Antibody substitutions against a clostridial acyl carrier protein

The target, an acyl carrier protein from Clostridia: MSCADKVKELIAKQLNKPVADITEEKDVKVDLGADSLDVVDMIMSFEDEFGISVPDEEAVNIKTVGDIIKLIDEKASK

The starting antibody Fv, numbered sequentially along each chain: VH: EVQLQQSGPELVKPGASVKISCKASGYTSTLVIINWVKQSHGKSLEWIGDILVVLGMTSYNQKFKARATLTVDKSSSTAYMELRSLTSEDSAVYYCVKPPIFHNGKPSELVWGTGTTVTVSS VL: DIVMTQSPASLAVSLGQRATISCRASKSVIRNGNDYLHWYQQKPGQPPKLLIYLASNLYSGVPVRFSGSGSGTDFTLNIHPVEEEDVATYYCQHAVSSPTTFGSGTKLEIK

Predicted structure:
Amino acid sequence: MSCADKVKELIAKQLNKPVADITEEKDVKVDLGADSLDVVDMIMSFEDEFGISVPDEEAVNIKTVGDIIKLIDEKASK
Amino acid sequence: EVQLQQSGPELVKPGASVKISCKASGYTSTLVIINWVKQSHGKSLEWIGDILVVLGMTSYNQKFKARATLTVDKSSSTAYMELRSLTSEDSAVYYCVKPPIFHNGKPSELVWGTGTTVTVSS
Amino acid sequence: DIVMTQSPASLAVSLGQRATISCRASKSVIRNGNDYLHWYQQKPGQPPKLLIYLASNLYSGVPVRFSGSGSGTDFTLNIHPVEEEDVATYYCQHAVSSPTTFGSGTKLEIK
Repeated sequence: MSCADKVKELIAKQLNKPVADITEEKDVKVDLGADSLDVVDMIMSFEDEFGISVPDEEAVNIKTVGDIIKLIDEKASK
Repeated sequence: EVQLQQSGPELVKPGASVKISCKASGYTSTLVIINWVKQSHGKSLEWIGDILVVLGMTSYNQKFKARATLTVDKSSSTAYMELRSLTSEDSAVYYCVKPPIFHNGKPSELVWGTGTTVTVSS
Repeated sequence: DIVMTQSPASLAVSLGQRATISCRASKSVIRNGNDYLHWYQQKPGQPPKLLIYLASNLYSGVPVRFSGSGSGTDFTLNIHPVEEEDVATYYCQHAVSSPTTFGSGTKLEIK
């Protein structure tokens, strides 16, 4: 399973939405309805799943599903 | 241990604005989500809104959305709530709250601010 | 918005007896397999203190005479045996989604 596929599954699970709705252009708040707690929960689940740390200075640019995938890809490749 | 120290009491006139501060202090103090809650004398608690510190992402109770602004200054670990166009119905104690975050079923520490009394005099 | 209906509004209980406080949510408060329902105790001049989190878990430092139960929409806080120090107002809160909302409170008194 690709990094992108796993990220989409984790987002779908957190937001209780079909995985098919979780596409890269979607804004996690505006399009997918995430609240502040959802975002914190999602970041923690990404850290656990991928064995990474996402400090605040890296998280500040997260808006879309694609932003998350890019961030995780960059962190996991190191 | 995290503590949330709020600014002191405010006495203001109708139509004015108030800006309340909430400074985080203590061991490993990181503001993740700050909630703001209103409690009128002898009444229940009312959620005003929250702010996700890292993103500046805000959510507001519809009742307050036109009059409230939540901000944060990361460098000073201080959150702010501004409430505009005050009426006597806004006289209350206002709290900032760091809610528990659950990781593997274990809660992080819940912290209530010290409270800020706002009195709107006619 | 999820409406939290709390009953009774006030409750007078003899020392050593059981106090039972009810909280009903207009919609399910289940998130990630947990009931995001919390119980607080508030004494005059103080901010609320957490008693029970996620419906039934006792918060650190809270006496075992406090217990929470329920799932989905119907929840109960029990205090048994009631002691003098338990005179306070009790609130339930859902934290499943924004806006998070509180019950109207239950004032507990010793009769």

All structures and effects on binding here are computed, not measured, and may be mistaken.

1. What happens with VH Met57→Gln and VH Phe102→Arg? Met57, in CDR-H2, lies against target Lys29, Asp35 and Val39, while Phe102, in CDR-H3, grazes target Met44. Prediction: The design ranks far worse than the parent sequence, which is kept. No reliable pose emerges, so new contacts are unknown. Polar side chains may poorly suit the nonpolar Val39 and Met44.

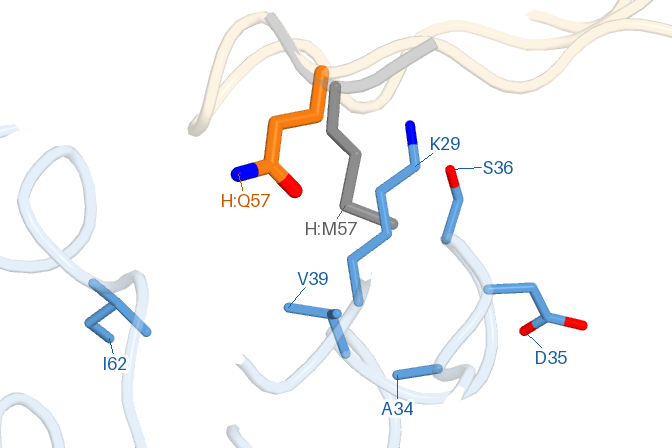
VH Met57→Gln laid onto the parent's pose near target Lys29, Asp35 and Val39, with the old side chain gray, the new one orange and target residues blue. These views use one predicted model apiece and draw its polar contacts as dashes; only those that persist from model to model count as bonds in the text.

2. How do VL Val96→Ala and VL Ser98→Ala fare in CDR-L3? Val96 has no consistent target contact, and Ser98 only brushes target Asp35. Prediction: The design ranks better and becomes the parent sequence. Neither alanine steadily touches the target, and VL Arg31 loses its salt bridge to target Asp41, so the contacts do not explain the gain.

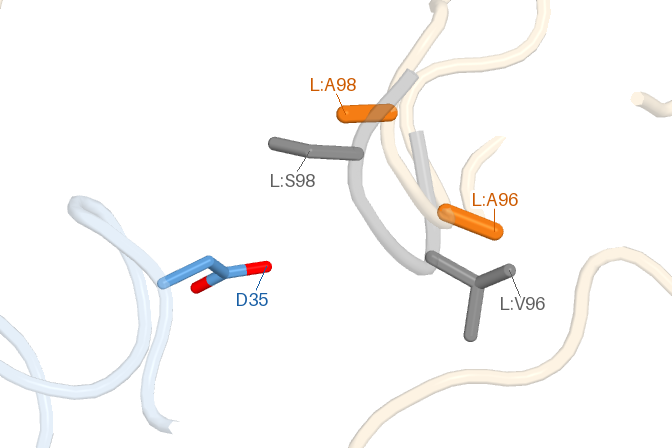
VL Val96→Ala and Ser98→Ala, with target Asp35.

3. What if CDR-H2 takes VH Leu52→Tyr, Val54→Met and Met57→Glu? On the target, Leu52 touches Ser36 and Val39; Val54 touches Asp56, Ala59 and Val60; and Met57 touches Lys29, Asp35 and Val39. Prediction: The design ranks far lower and is dropped. The pose shifts, with Tyr52 on target Ser36 and Leu37, and Met54 on target Val40 and Ile43. Glu57 forms a salt bridge with target Lys29 and a hydrogen bond with Ser36, but VH Asp50 loses its own bond to that serine. The larger side chains may not fit the original arrangement.

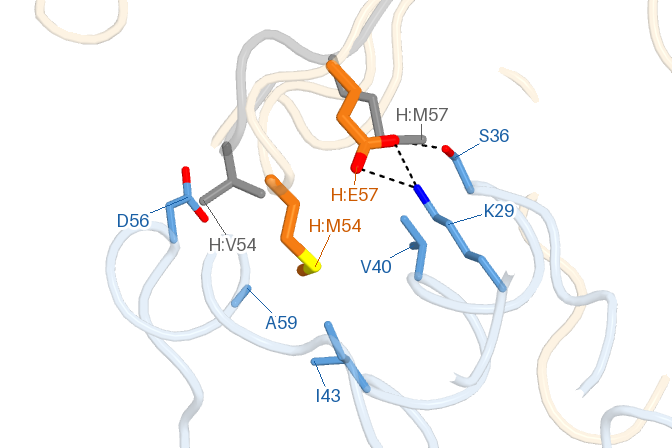
VH Val54→Met and Met57→Glu, with the old binder laid onto the new pose near target Lys29, Ser36, Val40 and Ile43.

4. What comes of VH Ile33→Leu, Asp50→Gly and Ile101→Phe? Ile33 (CDR-H1) rests on target Ser36, Leu37 and Val40, Asp50 (CDR-H2) hydrogen-bonds to target Ser36, and Ile101 (CDR-H3) meets target Val40 and Met44. Prediction: The trio is predicted to impair binding severely and is discarded. The antibody cannot be placed with confidence. Glycine cannot supply the side-chain hydrogen bond, and the other substitutions may disturb the fit around Val40.

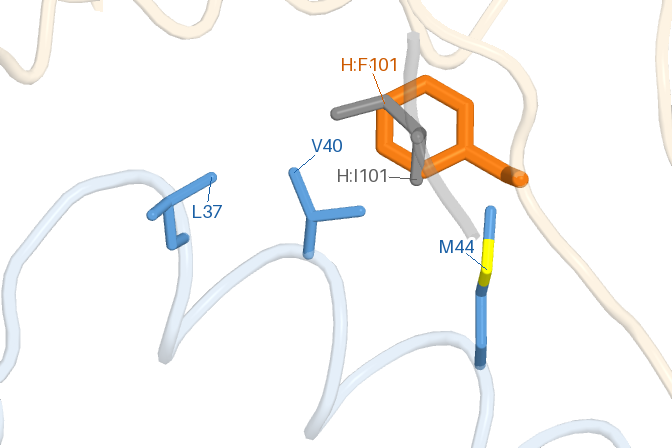
VH Ile101→Phe, with target Leu37, Val40 and Met44.

5. How does VH Leu55→Val do alongside VL Arg31→Ser? Leu55 (CDR-H2) contacts target Val60. Arg31 (CDR-L1) lies along target Leu37 and forms salt bridges with target Asp35 and Asp38. Prediction: This pair ranks far worse, and the parent sequence stays. The pose is uncertain. Serine lacks the charge that complements the aspartates, and valine may be too short for Val60.

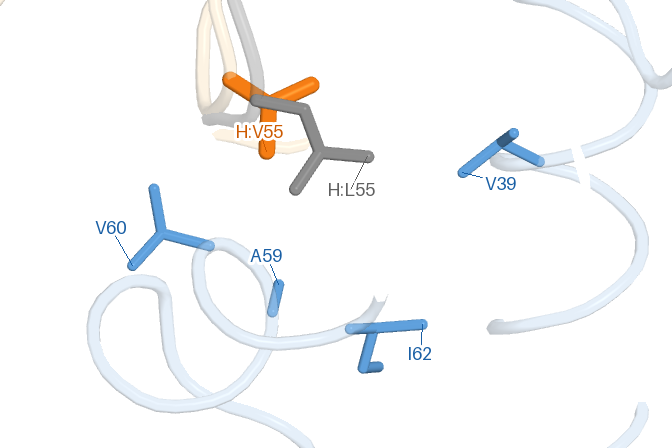
VH Leu55→Val, with target Val39, Ala59, Val60 and Ile62.

6. What about VH Leu55→Phe with VH Met57→Glu? In CDR-H2, Leu55 touches target Val60, and Met57 spans target Lys29, Asp35 and Val39. Prediction: The design is set aside after ranking far lower. Phe55 reaches target Ala59 as well as Val60, and Glu57 pairs with target Lys29. However, positions 52 and 57 both lose target Val39, and VH Asp50 loses its bond to target Ser36. A salt bridge seems a poor exchange for that packing.

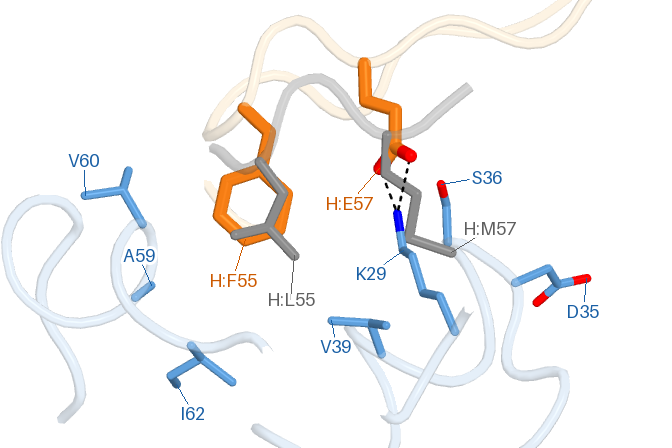
VH Leu55→Phe and Met57→Glu, with target Lys29, Val39, Ala59 and Val60.

7. Where do VH Asp50→Asn and VL Arg31→Trp lead? Asp50 hydrogen-bonds to target Ser36, while Arg31 engages target Asp35, Leu37 and Asp38. Prediction: The design ranks far worse and is not kept. No dependable pose is found. Both substitutions remove a charge, and tryptophan probably cannot replace arginine against an acidic surface.

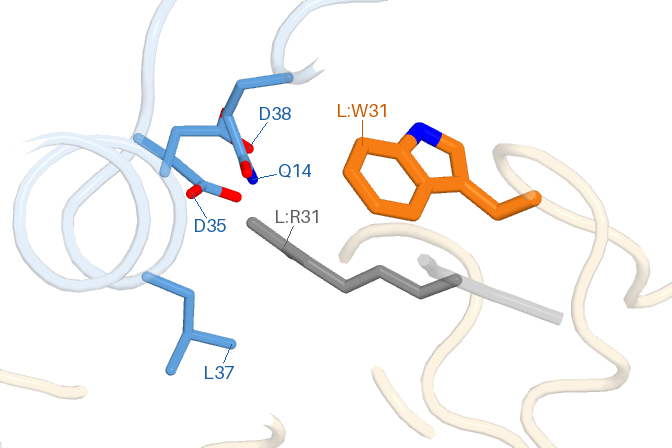
VL Arg31→Trp, with target Gln14, Asp35, Leu37 and Asp38.

8. What is the effect of VH Phe102→Ile and VL Pro99→Ala? Phe102 (CDR-H3) skims target Asp41 and Met44, and Pro99 (CDR-L3) makes no lasting target contact. Prediction: The pair is predicted to improve binding and is carried forward. Both positions remain peripheral, but VL Ala98 now meets target Asp35 and hydrogen-bonds to it through the backbone. VL Arg31 trades target Asp35 for Asp41, and VH Ile101 loses target Val40. Removing the rigid proline may let CDR-L3 settle closer.

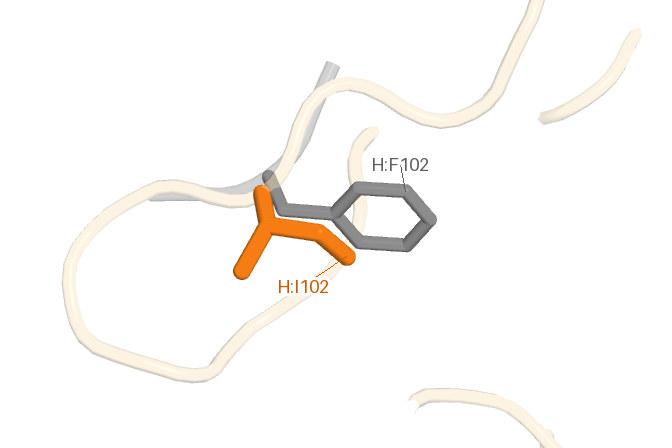
VH Phe102→Ile, with no target residue near enough to draw.

9. What follows from VH Ser29→Phe, Gly56→Asp and Leu110→Asn? These sit in CDR-H1, CDR-H2 and CDR-H3 respectively, and none steadily touches the target. Prediction: Ranking higher, this design becomes the parent sequence. The new residues also lack steady contacts, and VH Ile33 loses target Leu37. The contacts offer no explanation, though an effect on loop shape is possible.

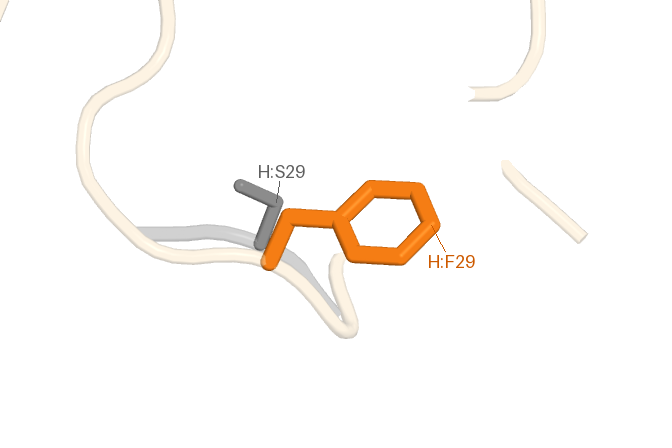
VH Ser29→Phe, with no target residue in drawing range.

10. How does CDR-H1 respond to VH Leu31→Tyr and Ile33→Ser? Leu31 touches target Ile43, and its backbone hydrogen-bonds to target Asp56. Ile33 covers target Ser36 and Val40. Prediction: The design ranks worse, so the parent sequence stands. Tyr31 contacts target Ile43, Val54 and Ala59, bonding to the backbone of that valine. Ser33 only grazes target Ser36, and VH Thr58 loses its backbone bond to target Lys29. Reduced nonpolar cover on Val40 may outweigh the tyrosine's reach.

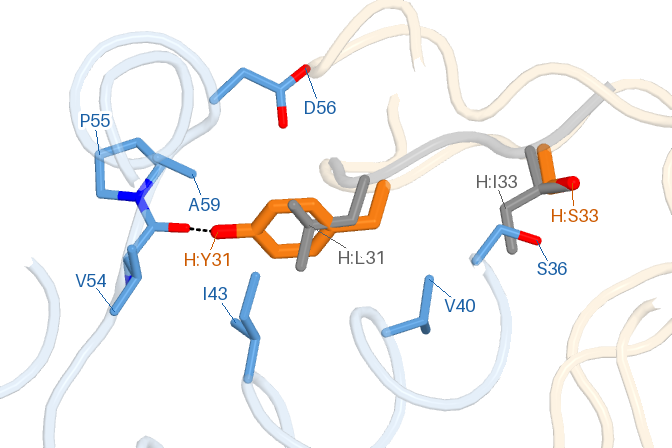
VH Leu31→Tyr and Ile33→Ser, with target Ser36, Val40, Ile43, Val54 and Ala59.

11. What do VH Thr30→His, VL Arg31→Tyr and VL Ala98→Arg do together? Thr30 (CDR-H1) touches target Asp56. Arg31 lies on target Leu37 and pairs with Asp38 and Asp41, while Ala98 meets target Asp35. Prediction: They are predicted to impair binding greatly and are dropped. His30 touches target Pro55 and bonds to Asp56, and Arg98 forms a salt bridge with target Asp38. Tyr31 bonds to target Gln14 instead of the aspartates, while VL Asn32 loses its bonds to target Gln14 and Asp41. An arginine elsewhere apparently does not compensate.

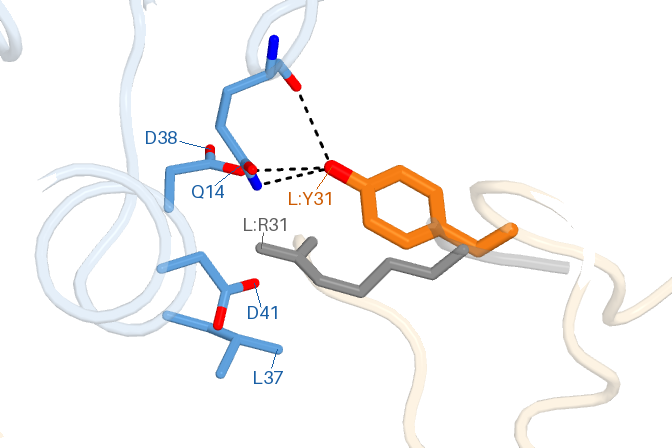
VL Arg31→Tyr, with target Gln14, Leu37, Asp38 and Asp41.

12. How do VH Asp50→Gln and VH Leu55→Phe compare with the parent sequence? Asp50 bonds to target Ser36, and Leu55 rests against target Val60. Prediction: The design ranks lower and goes no further. Gln50 keeps the hydrogen bond, and Phe55 spreads over target Val39, Ala59 and Val60, but VH Thr58 loses its bond to target Lys29. The extra bulk may displace CDR-H2.

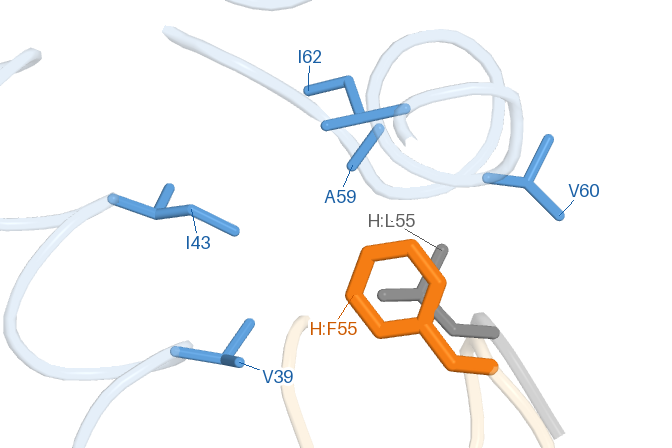
VH Leu55→Phe, with target Val39, Ala59 and Val60.

13. What results from VH Leu55→Val with VL Ser97→Pro? Leu55 contacts target Val60, and Ser97 (CDR-L3) lightly touches target Asp35 and Leu37. Prediction: The parent sequence stays, as this design ranks far worse. Pro97 sits against target Asp35, Ser36 and Leu37, but Val55 loses target Val60 and only brushes Ala59. VH Met57 loses target Val39, and the backbone bonds from VH Leu31 and Thr58 disappear. Either substitution could be loosening the VH contacts.

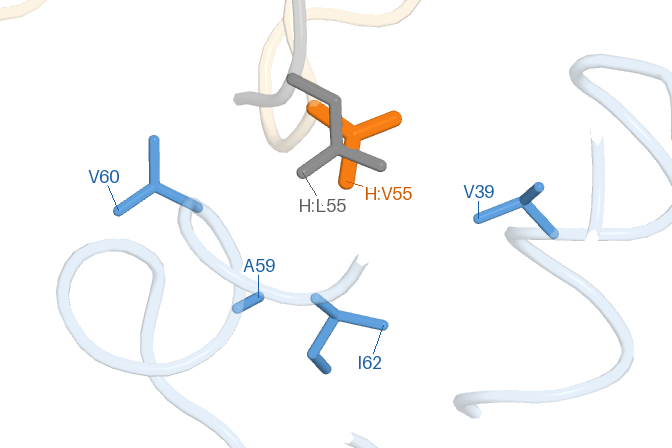
VH Leu55→Val, with target Val39, Ala59 and Val60.

14. What about VH Thr30→Phe, VL Arg31→Tyr and VL Ala95→Pro? Thr30 touches target Asp56, Arg31 engages target Leu37, Asp38 and Asp41, and Ala95 (CDR-L3) skims target Leu37. Prediction: This combination ranks far lower and is discarded. Phe30 stays on target Asp56 and adds a backbone hydrogen bond, while Pro95 has no steady contact. Tyr31 bonds only to the backbone of target Gln14. The missing salt bridges are again a likely cause.

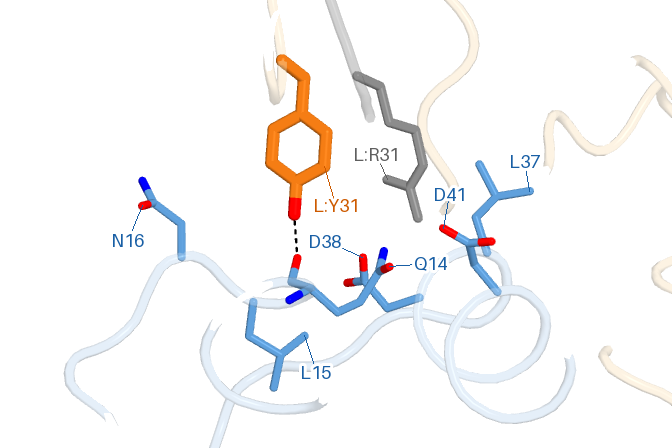
VL Arg31→Tyr, with target Gln14, Leu37, Asp38 and Asp41.

15. What happens with VH Leu55→Pro and VH Ile102→Arg? Leu55 meets target Val60, and Ile102 grazes target Asp41 and Met44. Prediction: The pair is predicted to impair binding sharply and is not kept. Pro55 loses steady contact, and Arg102 brushes target Met44 without gaining a salt bridge. Proline may distort CDR-H2, since VH Met57 also loses target Ser36 and VH Thr58 loses target Lys29.

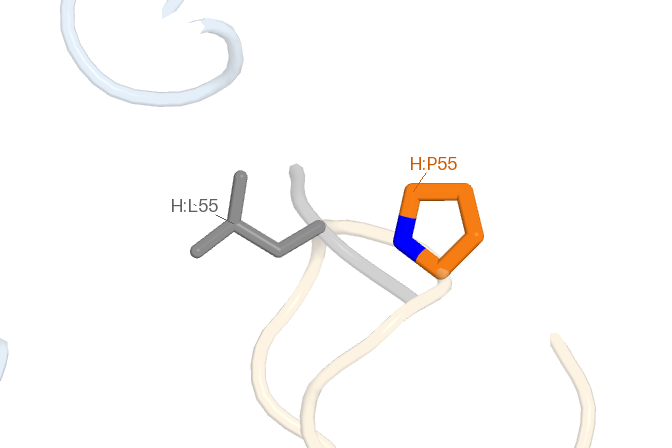
VH Leu55→Pro, with the old binder laid onto the new pose and no target residue close enough to draw.

16. How do VH His103→Arg and VL Asn34→Asp fare? His103 (CDR-H3) lies against target Met44 and hydrogen-bonds to Asp48. Asn34 (CDR-L1) has no consistent target contact. Prediction: The design ranks about level with the parent sequence, which is retained. Arg103 keeps target Met44 and forms salt bridges with Glu47 and Asp48, while Asp34 stays out of contact. Such bridges may add little if they are exposed to water.

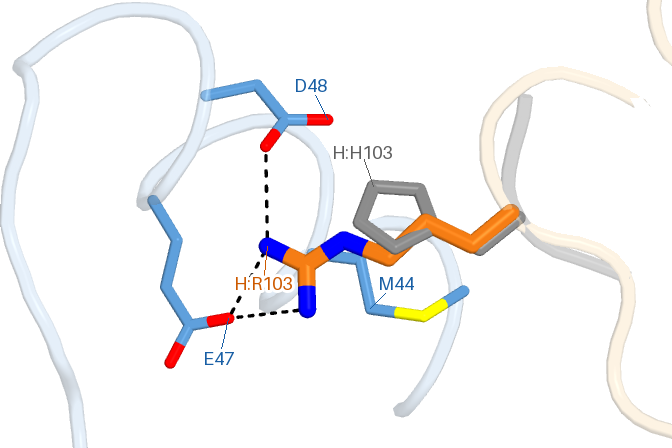
VH His103→Arg, with target Met44, Glu47 and Asp48.

17. What comes of VH Leu55→Met and VL Asn32→Lys? Leu55 touches target Val60, and Asn32 (CDR-L1) hydrogen-bonds to target Gln14 and Asp41. Prediction: The design ranks worse and is dropped. Met55 contacts target Val39 and Ile62 in place of Val60, and Lys32 keeps only the bond to target Gln14. Both longer side chains seem to miss a partner that the originals reach.

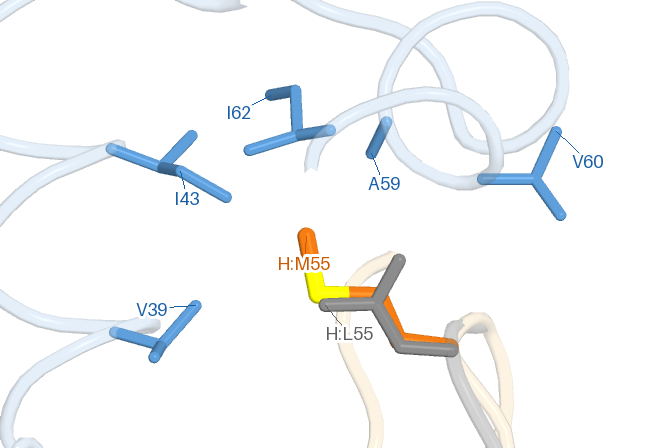
VH Leu55→Met, with target Val39, Val60 and Ile62.

Design 9 is the best overall and ranks far better than the start, with a confidently modelled interface. It carries VH Ser29→Phe, Gly56→Asp, Phe102→Ile and Leu110→Asn, plus VL Val96→Ala, Ser98→Ala and Pro99→Ala.

Its sequence: VH: EVQLQQSGPELVKPGASVKISCKASGYTFTLVIINWVKQSHGKSLEWIGDILVVLDMTSYNQKFKARATLTVDKSSSTAYMELRSLTSEDSAVYYCVKPPIIHNGKPSENVWGTGTTVTVSS VL: DIVMTQSPASLAVSLGQRATISCRASKSVIRNGNDYLHWYQQKPGQPPKLLIYLASNLYSGVPVRFSGSGSGTDFTLNIHPVEEEDVATYYCQHAASAATTFGSGTKLEIK

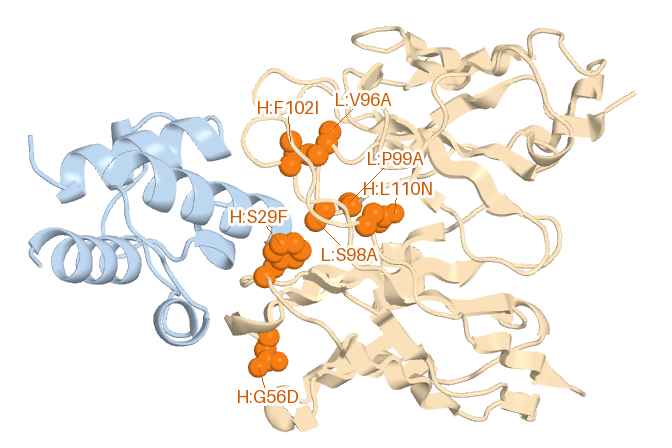
The final complex, with the target pale blue, the binder pale orange and side chains that differ from the start as orange spheres.

What does this target want from a binder? Substitutions always came in groups, so single-residue preferences are inferences. The predictions favor aliphatic side chains at VH Leu31, Ile33, Leu52, Val54, Leu55, Met57 and Ile101, covering target Val39, Val40, Ile43, Met44, Ala59 and Val60. They favor a positive charge at VL Arg31 against target Asp38 and Asp41, with a short amide at VL Asn32. VH Asp50 supplies a hydrogen bond to target Ser36, and histidine or arginine at VH 103 suits target Asp48. Backbone bonds from VH Thr58 to target Lys29 and from VL Ala98 to target Asp35 also appear worth keeping.

The predicted gains come from residues at or beyond the edge of the interface, including small side chains in CDR-L3. The predictions argue against neutralizing VL Arg31, making VH Met57 polar, or replacing VH Ile33, Asp50 or Leu55, even when a substitution adds contacts of its own.